A surface that mixes exposed strand backbone, hydrophobic side chains and many carboxylates is awkward to bind. A partner has to satisfy the backbone hydrogen bonds and cover the greasy patches without stranding an acid away from water. That was the problem posed by this site on a YopX family protein from Bacillota, and the starting point was an 89-residue minibinder. All structures and binding effects described here were computed, and none was measured in a lab.

Target sequence, possibly a single domain of the protein: MMRKILFRGKCYDVGAWIFGSLLDDDIIITKGAVEVDDDYINIVDEWSSVLPETVGQYTGLKDSTGKRIFEGDILEFEDLGEEGYEYKEGFDFINTASVVFNNGRFELENFGSDNSGVLEEMNDDHEDFISIFTYSKIIGNIHDNPELLEVQG

Starting binder: SSEDVEEIVEAILEALEDAELDVEIAEGGPKKSQVRIPKEEFNKLFEKAKELLGLDDEEAFEKLVYLITRSLIRNYPPGSLEEEEEEEQ

In the starting model, the binder's second strand paired with the target's Ile41 to Trp47 stretch. Its second helix met the acidic loop at target Asp37 to Asp39, and its third helix lay across target Leu23, Asp24, Val34 and Ile43. Each variant was built on, and compared with, the best design so far, which I'll call the reference.

The first variant combined F61M and V65M in the third helix, where Phe61 had rested against target Val34, and Val65 against target Val34 and Ile43. The change was predicted to hurt binding. Met65 kept both partners, but Met61 made no lasting contact, and binder Arg70 lost its salt bridge to target Asp24. Flexible methionines may have seated the helix less well, though neither replacement could be blamed alone.

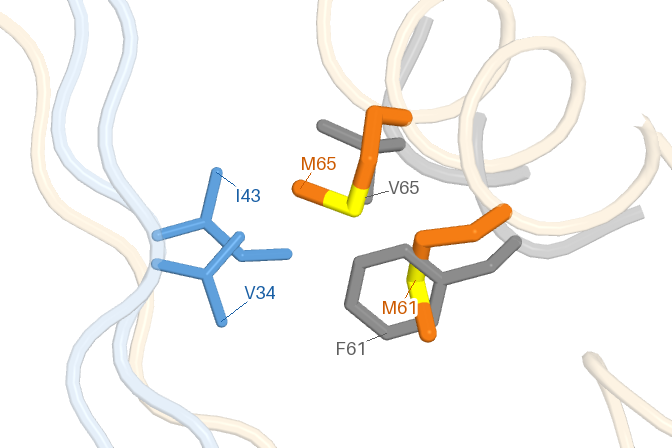
V65M and F61M near target Val34 and Ile43, with old side chains in gray, new ones in orange and target residues in blue. The close-ups each come from a single predicted structure, whose polar contacts are dashed; the text counts only contacts that most of the models share.

K32Q replaced a second-strand lysine that lay against target Glu46. With it, the predicted affinity stayed about where it was. Gln32 only grazed target Asp45 and Glu46, so a positive charge here seemed dispensable despite the neighboring acids.

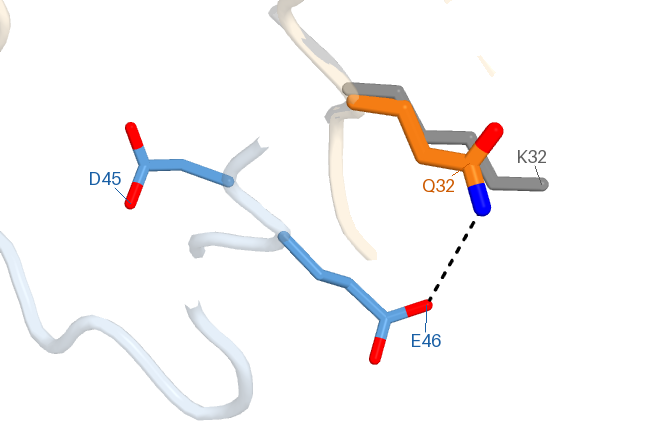
K32Q beside target Asp45 and Glu46.

Q34L, further along that strand, replaced a glutamine touching target Val44. As far as predicted binding went, it was neutral. Leu34 merely brushed target Asn42, Ile43 and Val44, and binder Val35 lost its packing against target Ile43. The extra hydrophobicity apparently found nowhere to bury itself.

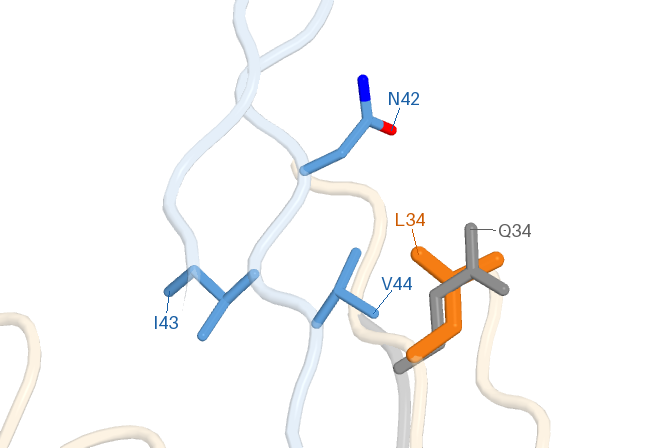
Q34L with target Asn42, Ile43 and Val44.

S33V came together with R36E. Ser33 had paired its backbone with target Asp45 and hydrogen-bonded to target Trp47. Arg36 had formed a salt bridge with target Asp37, leaned on target Tyr40 and Asn42, and hydrogen-bonded to the latter. I'd call this pair a predicted loser for binding. Val33 kept the backbone pairing but traded the Trp47 hydrogen bond for nonpolar contact. Glu36 still touched Tyr40 and Asn42 but lost its polar links, and binder Arg70's bridge to target Asp24 went too. Putting an acid near Asp37 was a plausible cause, although the serine's loss could also have mattered.

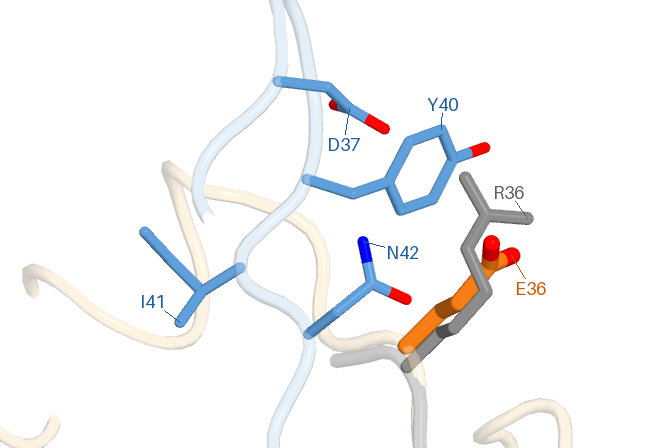
R36E among target Asp37, Tyr40, Ile41 and Asn42.

The next variant paired S33R, at that same serine facing target Asp45 and Trp47, with K39R. Lys39, in the second helix, had hydrogen-bonded to the backbone of target Asp37, Asp38 and Asp39 while lying along the stretch from Asp38 to Ile41. The change was predicted to hurt binding severely. The complex could not be placed reliably, leaving no contacts to interpret. Arginine might have been too large for the serine's space or the wrong shape for the loop. Either way, suiting the target's overall charge was not enough.

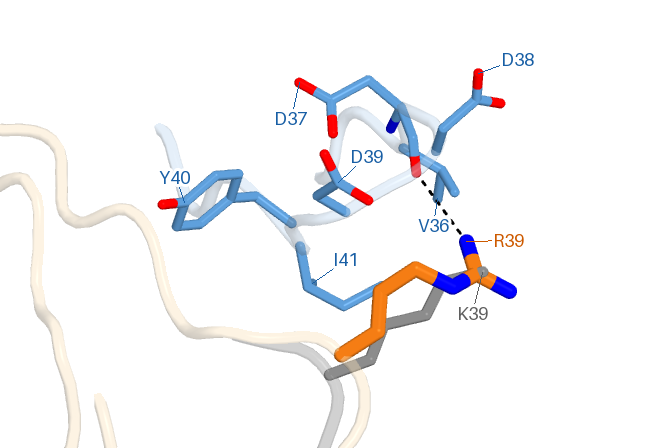
K39R at the target segment from Val36 to Ile41.

K31Y was tried with F61M. Lys31 had paired its backbone with target Trp47 and rested against that residue, while Phe61 had touched target Val34. With these replacements, the modelled affinity was essentially unchanged. Tyr31 preserved the lysine's interactions, and Met61 again made no lasting contact. Giving up the phenylalanine was therefore tolerable in at least this combination.

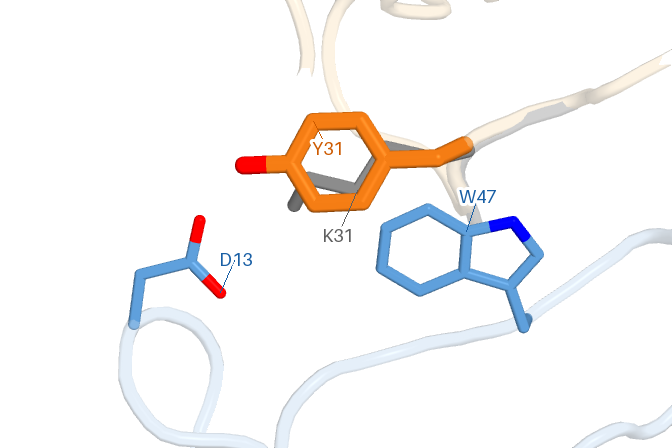
K31Y near target Asp13 and Trp47.

Another variant joined K32Q to F61M, replacing the lysine against target Glu46 and the phenylalanine against target Val34. For predicted binding, the combination was detrimental. Gln32 now hydrogen-bonded to Glu46 as well as touching it, while Met61 stayed disengaged. Since K32Q alone had been neutral, F61M looked like the liability here, but its harmless showing beside K31Y suggested that the cost depended on context.

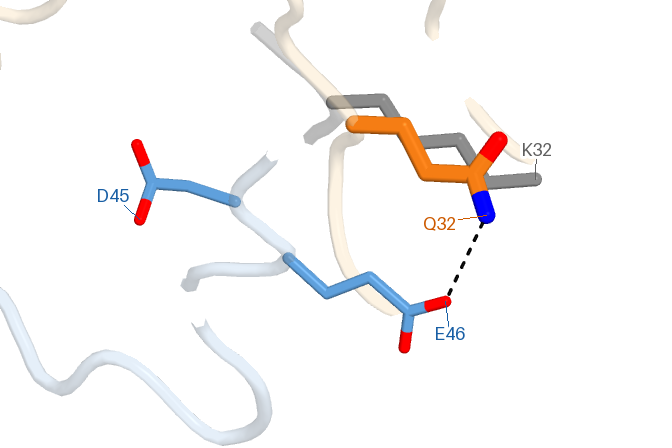
K32Q next to target Asp45 and Glu46.

K39L and Y66V replaced the lysine that gripped the target's acidic loop and a third-helix tyrosine that touched target Leu23 and hydrogen-bonded to the backbone of target Asp24. I'd call the pair neutral for predicted binding. Leu39 kept the backbone bond to target Asp39 and nestled against Val36, Asp39 and Tyr40 of the target, losing the bonds to Asp37 and Asp38. Val66 hardly reached Leu23, while binder Phe61 gained contact with target Ile41. New nonpolar contacts may have offset the lost polar ones.

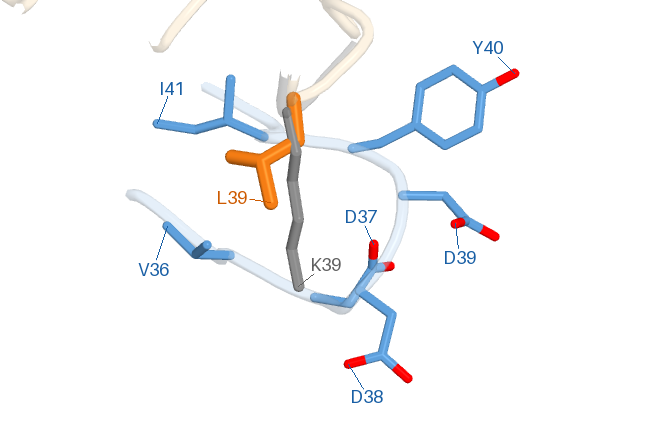
K39L beside the target residues from Val36 to Ile41.

Q34M returned to the glutamine lying against target Val44. The change was predicted to be neutral for binding. Met34 kept that contact and added none. With glutamine, leucine and methionine performing alike, this position seemed fairly indifferent to polarity.

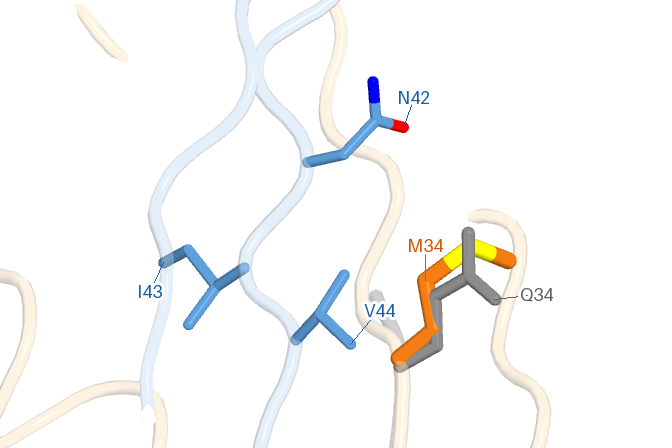
Q34M with target Asn42, Ile43 and Val44.

K31Q replaced the lysine that paired with and leaned on target Trp47. With it, the computed affinity held roughly steady. Gln31 did both jobs, as tyrosine had, which suggested that the position mainly supplied backbone pairing and a side chain long enough to lie against the ring.

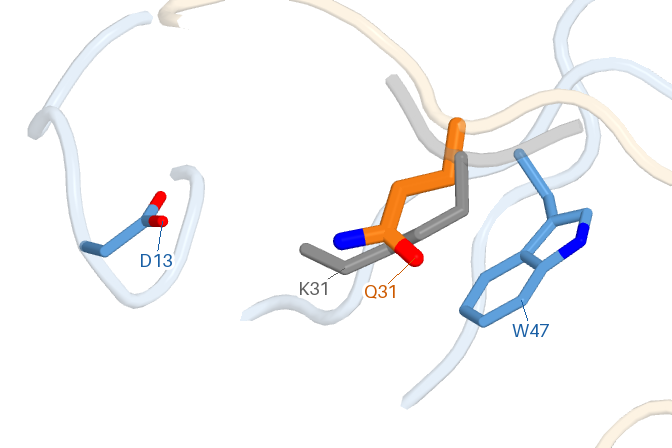
K31Q near target Asp13 and Trp47.

R36Q was combined with I73G. Arg36 had engaged target Asp37, Tyr40 and Asn42, and Ile73, in the third helix, had sat against target Ile27 and Trp47. As far as predicted binding went, this was strongly detrimental, and no trustworthy binding arrangement emerged. Glutamine cannot form a salt bridge, while glycine removes hydrophobic bulk and tends to destabilize helices. Either or both could have been responsible.

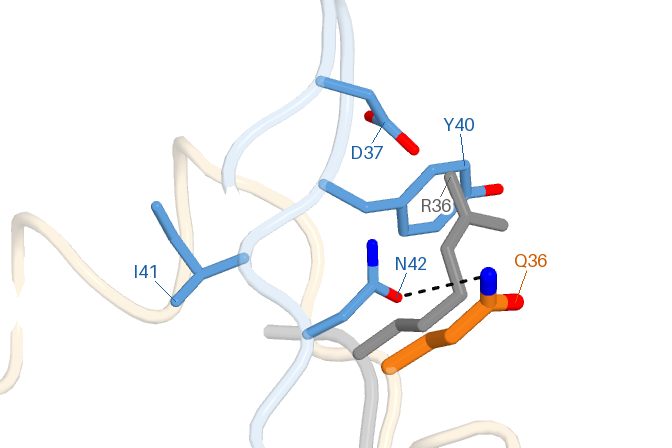
R36Q with target Asp37, Tyr40, Ile41 and Asn42.

A26L, in the first strand, came with E62A, in the third helix. Neither original residue had made persistent contact with the target. I'd call this pair a predicted winner for binding, and it became the reference. Leu26 reached target Glu46, and binder Lys32 gained contact with target Val44, though binder Val35 lost its packing against target Ile43. Ala62 stayed clear of the target. Leucine may have added useful contact, and removing a glutamate may have eased repulsion from an acidic partner, but the two effects were never separated.

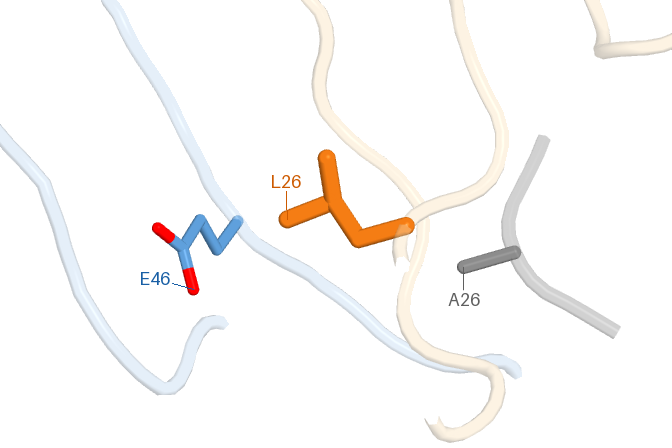
A26L beside target Glu46, with the old binder superimposed on the new pose.

On that background, K31R was paired with R74P. Lys31 had lain against target Trp47, and Arg74, in the third helix, formed salt bridges to target Asp24 and Asp26 in this reference. The change was predicted to hurt binding badly. Arg31 kept the Trp47 interactions and gained a salt bridge to target Asp13, but Pro74 lost hold of the target. Binder Val35 regained target Ile43, while the binder's Leu26, Lys32 and Ser33 lost their links to target Glu46, Val44 and Trp47, respectively. I suspected the proline, which removes the charge and disrupts helical hydrogen bonding, especially as position 31 had tolerated other replacements. It was not tested alone, however.

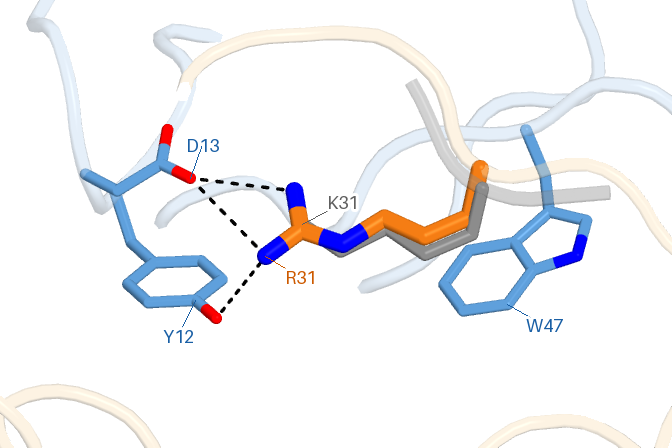
K31R near target Tyr12, Asp13 and Trp47.

P30I replaced a proline at the start of the second strand that only skimmed target Trp47 and Ser48. With it, the predicted affinity rose, and this variant became the reference. Ile30 settled against target Glu46, and binder Gly29 gained a backbone hydrogen bond to target Ser48. Isoleucine suits strands better than proline does, so it probably let the neighboring backbone extend the pairing while adding some contact of its own.

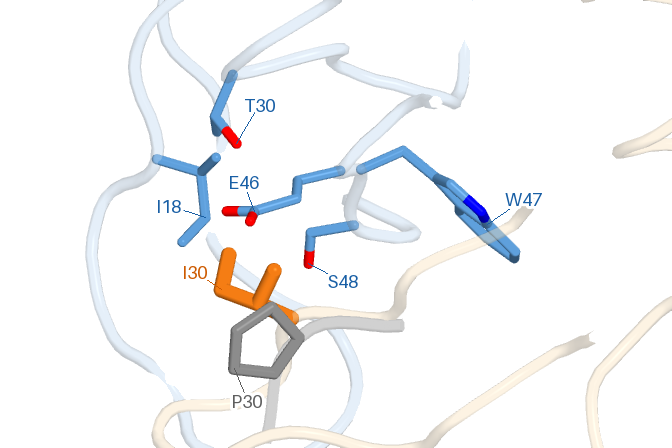
P30I among target Ile18, Thr30, Glu46, Trp47 and Ser48.

G28A and F42M replaced a loop glycine in faint contact with target Cys11, Val14 and Ile18, and a second-helix phenylalanine resting on target Ile41. In terms of predicted binding, they were neutral. Ala28 just brushed Val14, Met42 kept the Ile41 contact, and binder Ile30 lost its contact with target Glu46. That hinted that an aromatic ring was optional at position 42, and that the gain from P30I did not rest solely on touching Glu46.

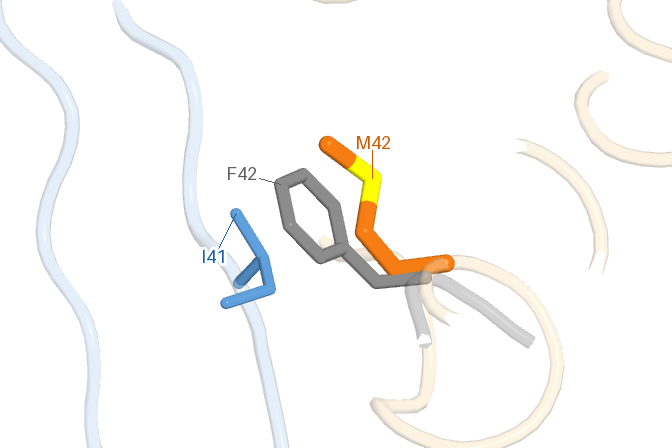
F42M against target Ile41.

E88A replaced a glutamate in the binder's acidic tail, which had no regular contact with the target. I'd call it neutral for predicted binding. Ala88 made no contact either, and a charge so far from the interface probably mattered little.

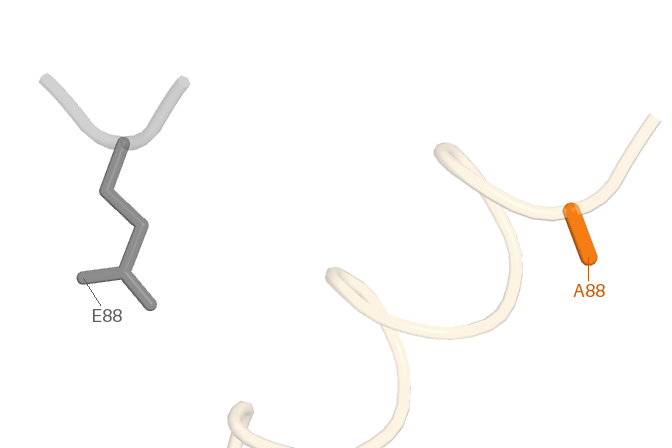
E88A, with the old binder superimposed on the new pose and no target residue close enough to draw.

The best design overall carried A26L, E62A and P30I. It was predicted to bind far better than the starting binder, with a confidently modelled interface.

Final binder: SSEDVEEIVEAILEALEDAELDVEILEGGIKKSQVRIPKEEFNKLFEKAKELLGLDDEEAFAKLVYLITRSLIRNYPPGSLEEEEEEEQ

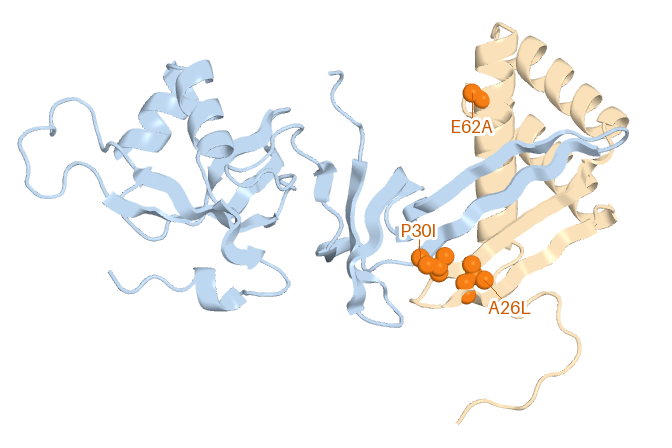
The final complex, with the target in pale blue, the binder in pale orange and the side chains that differ from the start as orange spheres.

Taken together, the predictions favored a binder whose residues 31, 33, 35 and 37 paired their backbone with target Trp47, Asp45, Ile43 and Ile41, extended by Gly29 reaching target Ser48. They favored a strand-friendly residue at binder position 30, plus leucine at 26 together with alanine at 62. The best design kept a small hydrogen-bonding Ser33 by target Trp47, Lys39 at the acidic loop, and Arg36, Arg70 and Arg74 facing target Asp37, Asp24 and Asp26. Hydrophobic side chains at binder positions 42, 65, 68 and 73 covered target Ile41, Val34, Ile43, Ile27 and Trp47.

Binder positions 31, 32 and 34 looked permissive, and leucine was tolerated at 39 alongside Y66V. The predictions argued against glycine at 73, proline at 74, replacing Ser33 or Arg36, arginine at 39 and, less consistently, methionine in the third helix. All of those warnings came from paired replacements, so they remained less certain for any single position.